# Greasy and charged surfaces in an antibody's interface with a transcriptional regulator

A surface that mixes hydrocarbon with charge makes conflicting demands on a binder. Nonpolar groups gain from being covered, whereas charged groups resist losing their water unless a partner replaces it. The largely helical site on this target, a transcriptional regulator, poses that problem: leucines, glycines and an alanine lie among glutamates, arginines and histidines.

Target sequence: MTLTDASRHPFSDHPHAPASTCSAEHPESTVIRDVLSRLGDKWSLLVIGLLHDRSLRFTELQRRIDGISHRMLTQTLRSLERDGLVSRTSYPEIPPRVEYAATPLGRSLAEPVLGLVGWAAEHHAEIDAAREAYDGA

Starting antibody Fv: VH: QVQLVQSGSELKKPGASVKVSCKASGYNLNNVLIHWVRQAPGQGLEWMGWILWGPEITTYADDFKGRFVFSLDTSVSTAYLQISSLKAEDTAVYYCARVDNKTKQFAYWGQGTLVTVSS VL: DIVMTQSPLSLPVTPGEPASISCKSSQSFPSPELANYLFAWYLQKPGQSPQLLIYWASNRASGVPDRFSGSGSGTDFTLKISRVEAEDVGVYYCKQQLFHVAFGQGTKLEIK

In silico complex, binder last:
């Protein structure tokens, strides 16, 4: 298959492209967008907020996050574990006890996450009022 | 009217634990922050952190990480501050407070709970 | 963390005279409007819980007499009382709040 080079450098067709330029396609800008995309959903933020200072079992996380399905929490925890933000620990009991906690990397993210959560809690009424005004216009 | 009503004063020995309650009345608390503020005798106000009603997400100021634990009992609309391994310097009045939606400032305060720790 | 520094810490005032309390924030913000929005003054009268006095740096809370006024400029905030009355006795606190909350040390206003 011969179509792959266009995707590697979408601007490579320029005959005199600058040798050293910053572009939206630079790998560092893509990494930032990828991280923000993965962490920008409400489930990931709430899980990090719940786990930054405690470990919890799956059922306790699900109970505390209103509206999250079992499948969605499973996917969220797997994604956060894959990103190295959450760890899963299995204790040798019968049946085994499984708990989730933030890793050191996950805790380093906690401050901005808690800031956003606190802001949302204290300002959502203004957002709701603005949305109602917009929708009723 | 929105009110925050706190439990009565406590006298404790060093090493004991205490649990201060803050009952919120007159409104729905979903997605509300309850803030805790300490005031040692003759001293100023010191913010301790908050707890989010619902998911029970917490934030603690640096000086209050460890022995200070915020919790909720949603069935009785009550927030709690638990202090373990009490020290004499924990002697203080403890307030709960809530932001007013109009001013975005602490406009609703509990009456305060005096915790005295002495041998 | 934001540190709020008040001056003076003790303020004896003759009844009927003006009073002024200064508060300086250790945190600057890109917008003066944001700095003011996050800023408030509280009064704690003897034996009472704190009560909101001024919000958004210059707006009086409900029921606060118009002899109280506030202003802000960047990191410097001022509370003024045009004519002090006996009921104004207590400790005045500045506060600024973004994610964490910071109170000033308090200014004890006394009649003398």
């Amino acid at each position: 298959m011969t179509l792959t080079d266009a995707s590697r450098h979408p601007f490579s067709d320029h005959p005199h492209a600058p040798a050293s330029t910053c572009s939206a396609e630079h790998p560092e800008s893509t990494v930032i967008r990828d991280v923000l995309s993965r962490l920008g959903d409400k489930w990931s933020l709430l899980v990090i907020g719940l786990l930054h200072d405690r470990s919890l079992r799956f059922t306790e996380l699900q109970r505390r996050i209103d509206g999250i399905s079992h499948r969605m929490l499973t996917q969220t925890l797997r994604s956060l574990e894959r990103d190295g933000l959450v760890s899963r620990t299995s204790y040798p009991e019968i049946p085994p006890r499984v708990e989730y906690a933030a890793t050191p990397l996950g805790r380093s993210l906690a401050e901005p996450v808690l800031g956003l959560v606190g802001w949302a809690a204290e300002h959502h009424a203004e957002i709701d009022a603005a949305r109602e005004a917009y929708d009723g216009a | 009217q929105v009110q925050l009503v706190q439990s009565g004063s406590e006298l404790k020995k060093p090493g004991a634990s205490v649990k201060v309650s803050c009952k919120a009345s007159g409104y729905n608390l979903n997605n509300v922050l309850i803030h805790w503020v300490r005031q040692a005798p003759g001293q100023g106000l010191e913010w301790m952190g908050w707890i989010l009603w619902g998911p029970e997400i917490t934030t603690y100021a640096d000086d209050f990480k460890g022995r200070f634990v915020f919790s909720l009992d949603t069935s009785v609309s009550t927030a709690y501050l638990q202090i373990s391994s009490l020290k004499a310097e924990d002697t203080a009045v403890y307030y709960c407070a809530r932001v007013d939606n109009k001013t975005k400032q602490f406009a609703y305060w509990g009456q305060g709970t005096l915790v005295t720790v002495s041998s | 963390d934001i540190v709020m520094t008040q001056s003076p810490l003790s303020l004896p005032v003759t009844p009927g005279e003006p009073a002024s309390i200064s508060c300086k924030s250790s945190q600057s913000f890109p917008s003066p409007e944001l700095a003011n929005y996050l800023f408030a003054w509280y009064l704690q009268k003897p034996g009472q819980s704190p009560q909101l006095l001024i919000y958004w740096a210059s707006n009086r809370a409900s029921g606060v007499p118009d002899r109280f006024s506030g202003s802000g400029s960047g990191t410097d905030f001022t509370l003024k009382i045009s004519r002090v009355e006996a009921e104004d006795v207590g400790v005045y606190y500045c506060k600024q709040q973004l994610f964490h909350v910071a109170f000033g040390q308090g200014t004890k206003l006394e009649i003398k």

All structures and binding outcomes here come from computer prediction, and none has been measured in an assay. Numbering runs sequentially along each chain, without an antibody numbering scheme. Binder residues carry VH or VL, and unprefixed residues are the target's. Each design is compared with its parent, the best sequence up to that point.

## The nonpolar contacts of VH

The first design makes the substitution VH I57V in CDR-H2, where isoleucine rests against L46, G49 and L50. If the binder is edited this way, it is predicted to bind less strongly, and the substitution is dropped. No reliable pose emerges, so the new contacts are unknown. Valine is one carbon shorter and may leave this greasy patch underfilled.

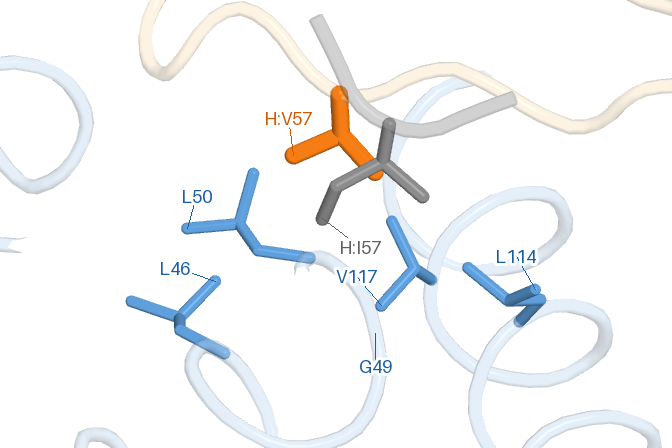
VH I57V near target L46, G49, L50, L114 and V117, with the old side chain gray, the new one orange and target residues blue, as in all close-ups. These views use one predicted model apiece and draw its polar contacts as dashes; the text goes by what most predictions agree on, which may be fewer bonds.

VH V99G removes a CDR-H3 side chain that lies against E122. When it is introduced into the parent, predicted binding declines, so valine stays. The placement of this variant is also uncertain. Glycine offers no side-chain surface and may loosen the loop.

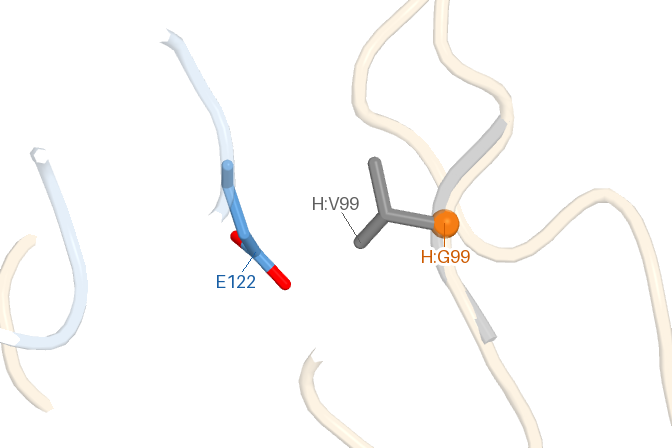
VH V99G, laid onto the parent's pose, with target E122.

VH L33I+L52Y alters a CDR-H1 leucine that covers G118, A121 and E122, and a CDR-H2 leucine that grazes V117 and A121. The pair pushes predicted binding downward and is discarded. Without a trustworthy pose, either the earlier branching of isoleucine or the bulk of tyrosine could be responsible.

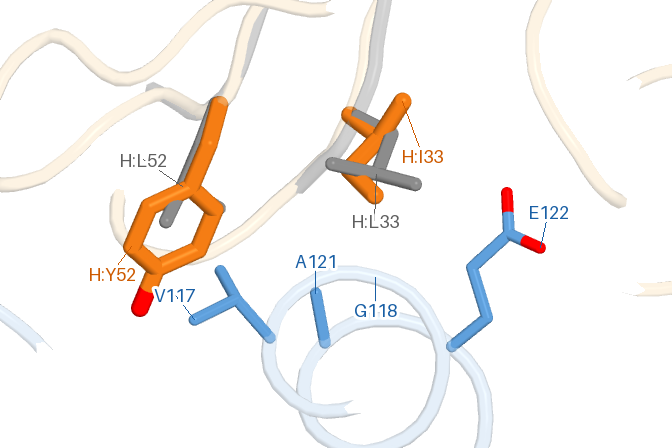
VH L33I+L52Y, laid onto the parent's pose, with target V117, G118, A121 and E122.

VH L33K+T59V changes the same CDR-H1 leucine, along with a threonine at the edge of L114. With these substitutions the binder is expected to hold less strongly, and the parent stands. Again the model settles on no dependable arrangement. A charge may be unwelcome over G118 and A121, even near E122, but the two changes cannot be separated.

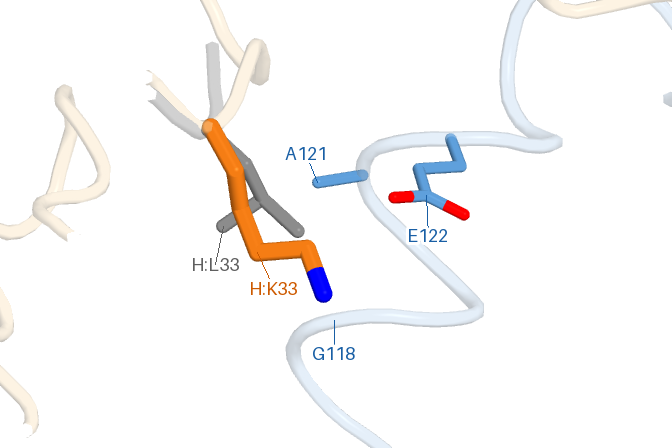
VH L33K with target G118, A121 and E122.

## The rim of the interface

VH N31Y replaces an asparagine that only brushes A121. When it enters the parent, computed binding improves, and the substitution is carried forward. Tyrosine makes glancing contact with D66 and A121, while VH E56 loses its salt bridge to R64. These contacts do not explain the gain.

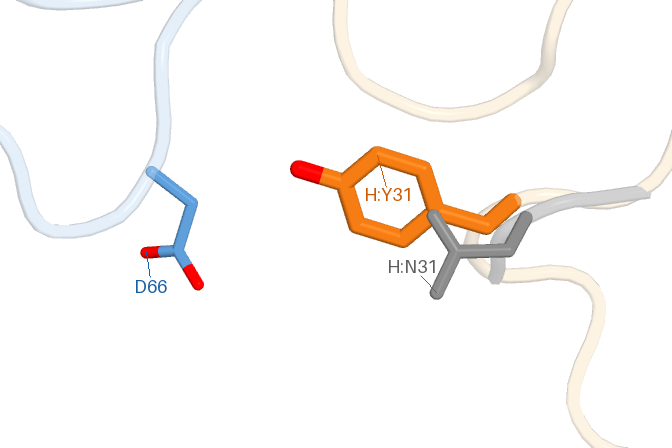
VH N31Y with target D66, the parent laid onto the new pose.

VL L98K+H100R changes two CDR-L3 residues: a leucine with no persistent target contact and a histidine just within reach of E111. Together they push predicted binding upward, and both are kept. VL R100 forms a salt bridge with E111, while VL K98 finds no lasting partner. Arginine is longer than histidine and more reliably charged, which makes the bridge a plausible cause, although neither substitution is tested alone.

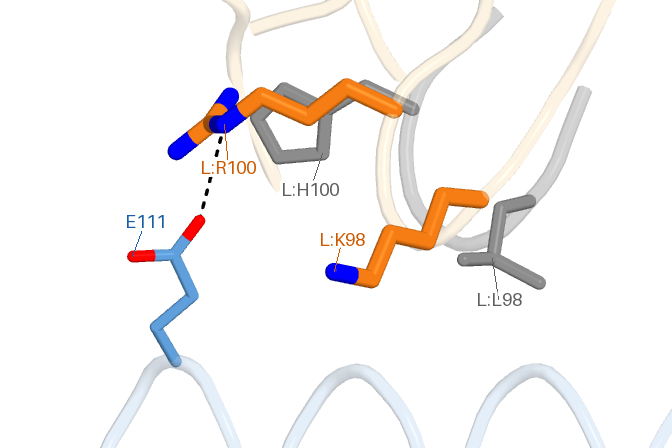
VL L98K+H100R with target E111.

## VH side chains along the target helices

VH T59M replaces the threonine that skims L114. So edited, the binder is predicted to bind more strongly, and this design becomes the parent. Methionine settles against L114, probably because its long, flexible side chain reaches a nonpolar surface that a short, branched one cannot cover.

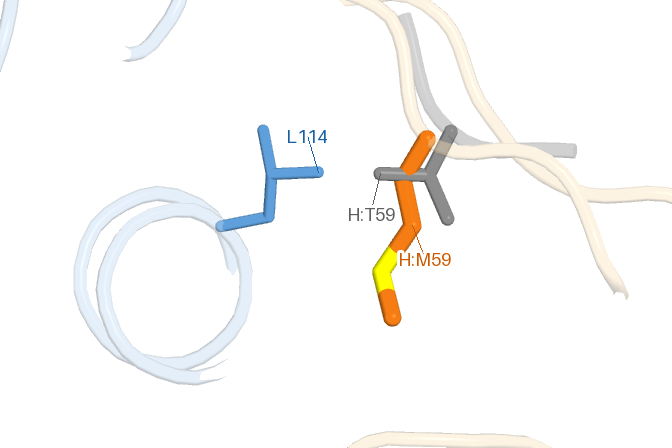
VH T59M with target L114.

VH L33S acts alone on the leucine over G118, A121 and E122. When it is introduced, predicted binding falls sharply, and leucine is retained. Serine keeps no stable contact, and the hydrogen bond from VH H35 to E122 disappears. Glycine and alanine leave a shallow surface on a helix, which leucine seems to fit well. That reading agrees with the earlier paired substitutions at this position.

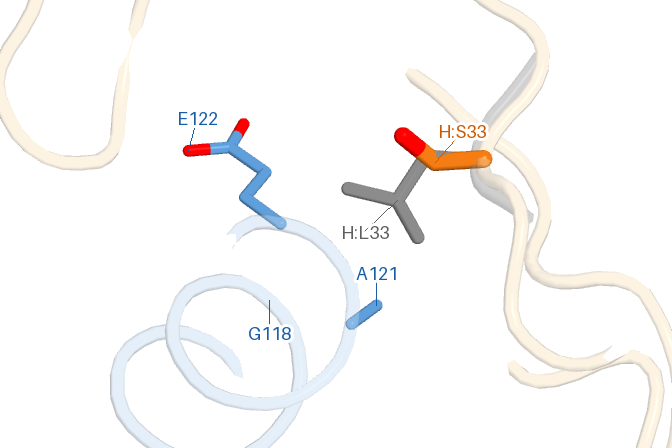
VH L33S with target G118, A121 and E122.

VH I57F puts an aromatic ring in place of the isoleucine on L46, G49 and L50. It pushes computed binding far downward and is not kept. Phenylalanine preserves those contacts and adds L114 and V117, but hydrogen bonds are lost from VH H35 to E122, and from the VH E56 backbone and VH T58 to R54. The ring may wedge its neighbours out of position. Since valine also fares worse, the patch appears to select for size and shape as well as hydrophobicity.

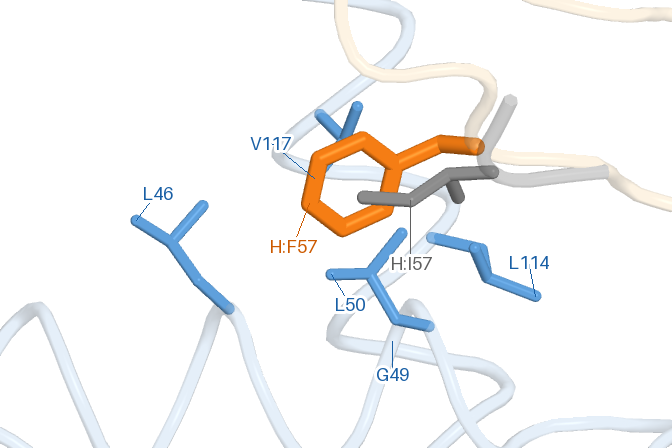
VH I57F with target L46, G49, L50, L114 and V117.

## CDR-H2 and the VL loops

VH P55I+VL Q97K replaces a proline that leans on R64 and hydrogen-bonds to it through the backbone, and a glutamine that by now only grazes E122. With both changes, the binder is expected to bind more strongly, and the pair is carried forward. VH I55 lies against L46 and L50, VL K97 forms a salt bridge with E122, and VL F99 gains contact with E111. Meanwhile VH L33 withdraws from G118 and E122, and VH H35 gives up its hydrogen bond to E122. Covering the leucines and pairing the carboxylate could each outweigh these losses, so the credit cannot be divided.

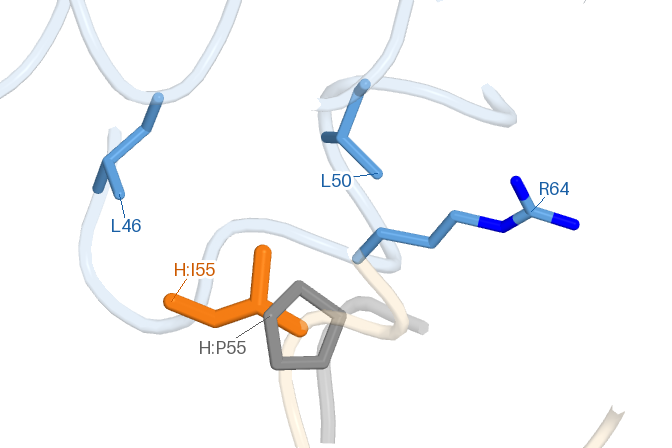
VH P55I with target L46, L50 and R64.

VL F29P changes a CDR-L1 phenylalanine that has no regular contact with the target. When it is introduced, predicted binding holds about steady, and the parent is left unchanged. Proline makes no steady contact either, which suggests that this position contributes little to recognition.

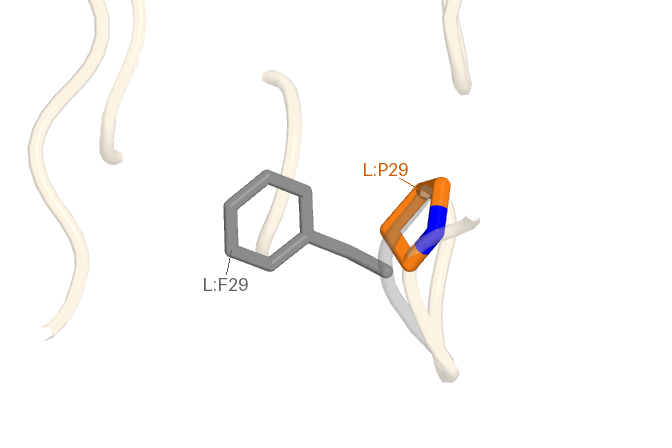
VL F29P, with no target residue close enough to be drawn.

VH T58Y replaces a threonine that hydrogen-bonds to D53 and R54 and, through its backbone, to H52. It pushes predicted binding downward, so threonine stays. Tyrosine lies against all three residues without those bonds. VH W50 gains contact with G118, and VL F99 loses E111. A bulky ring is probably a poor substitute for a small hydroxyl-bearing group placed to meet this polar loop.

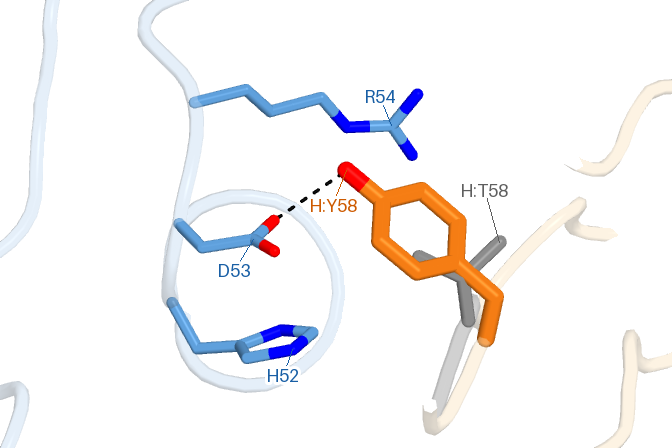
VH T58Y with target H52, D53 and R54.

VH Y31V+VL F99M exchanges a tyrosine that brushes A121 and H124, and a phenylalanine that covers E111 and G115. Edited this way, the binder is predicted to bind about as strongly, and neither change is adopted. VH V31 rests on H124, and VL M99 keeps the contacts of phenylalanine. Neither position seems to require a ring here, though opposing effects could cancel.

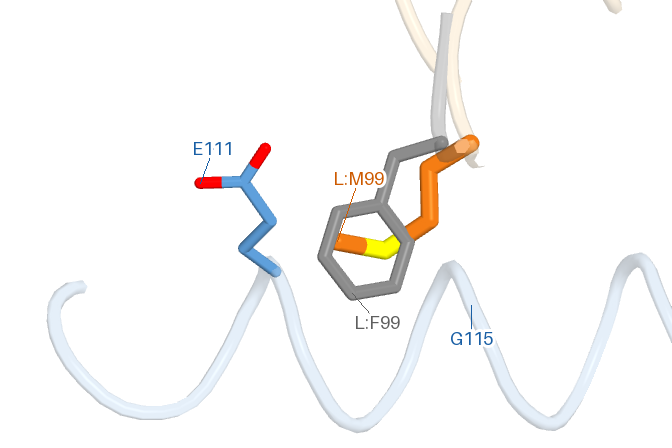
VL F99M with target E111 and G115.

VH I55D+T58S changes the isoleucine on L46 and L50 and the threonine bonded to H52, D53 and R54. When the pair is introduced, computed binding drops steeply, and the parent is retained. VH D55 leaves the leucines and hydrogen-bonds to the D66 backbone, while VH S58 keeps only the backbone bond to H52. The VH E56 backbone switches from R54 to R64, and VL Y37 loses its bond to H123. VH Y31 gains a backbone bond to H124 and VH W50 a contact with G118. The gains presumably cannot repay both uncovered leucines and broken loop bonds, though each substitution's share is unknown.

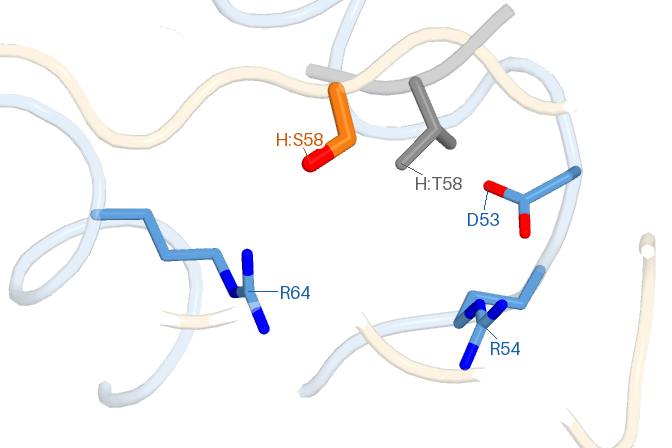
VH T58S with target D53, R54 and R64.

## The interface as a whole

The best design carries VH N31Y+P55I+T59M and VL Q97K+L98K+H100R. It is predicted to bind far more strongly than the starting antibody, with a confidently modelled interface.

Final sequence: VH: QVQLVQSGSELKKPGASVKVSCKASGYNLNYVLIHWVRQAPGQGLEWMGWILWGIEITMYADDFKGRFVFSLDTSVSTAYLQISSLKAEDTAVYYCARVDNKTKQFAYWGQGTLVTVSS VL: DIVMTQSPLSLPVTPGEPASISCKSSQSFPSPELANYLFAWYLQKPGQSPQLLIYWASNRASGVPDRFSGSGSGTDFTLKISRVEAEDVGVYYCKQKKFRVAFGQGTKLEIK

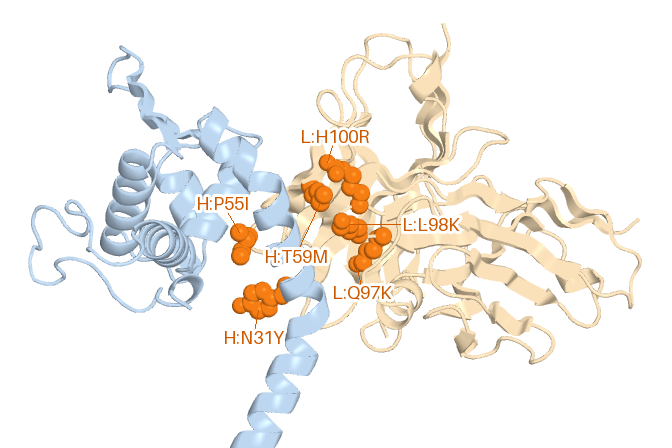
The final complex, with the target pale blue, the binder pale orange and side chains that differ from the start as orange spheres.

The predictions favor well-fitted nonpolar side chains over the target's hydrophobic surface: VH I55 and VH I57 on L46 and L50, VH W50 and VH M59 on L114, VH L33 on A121, and phenylalanine or perhaps methionine at VL 99 on G115.

Around these, they favor complementary charges, with VL R100 at E111, VL K97 at E122, VH K104 at E126, and VH E56 at R63 and R64. Hydrogen bonds from VH T58 to the H52–R54 stretch and from VL Y37 to H123 complete the interface.

They disfavor shrinking VH L33 or VH V99, making VH I57 either smaller or aromatic, placing a ring at VH 58, and combining an acid at VH 55 with serine at VH 58. On this target, added contact area appears to be a poor trade when it displaces the hydrogen bonds to the polar loop.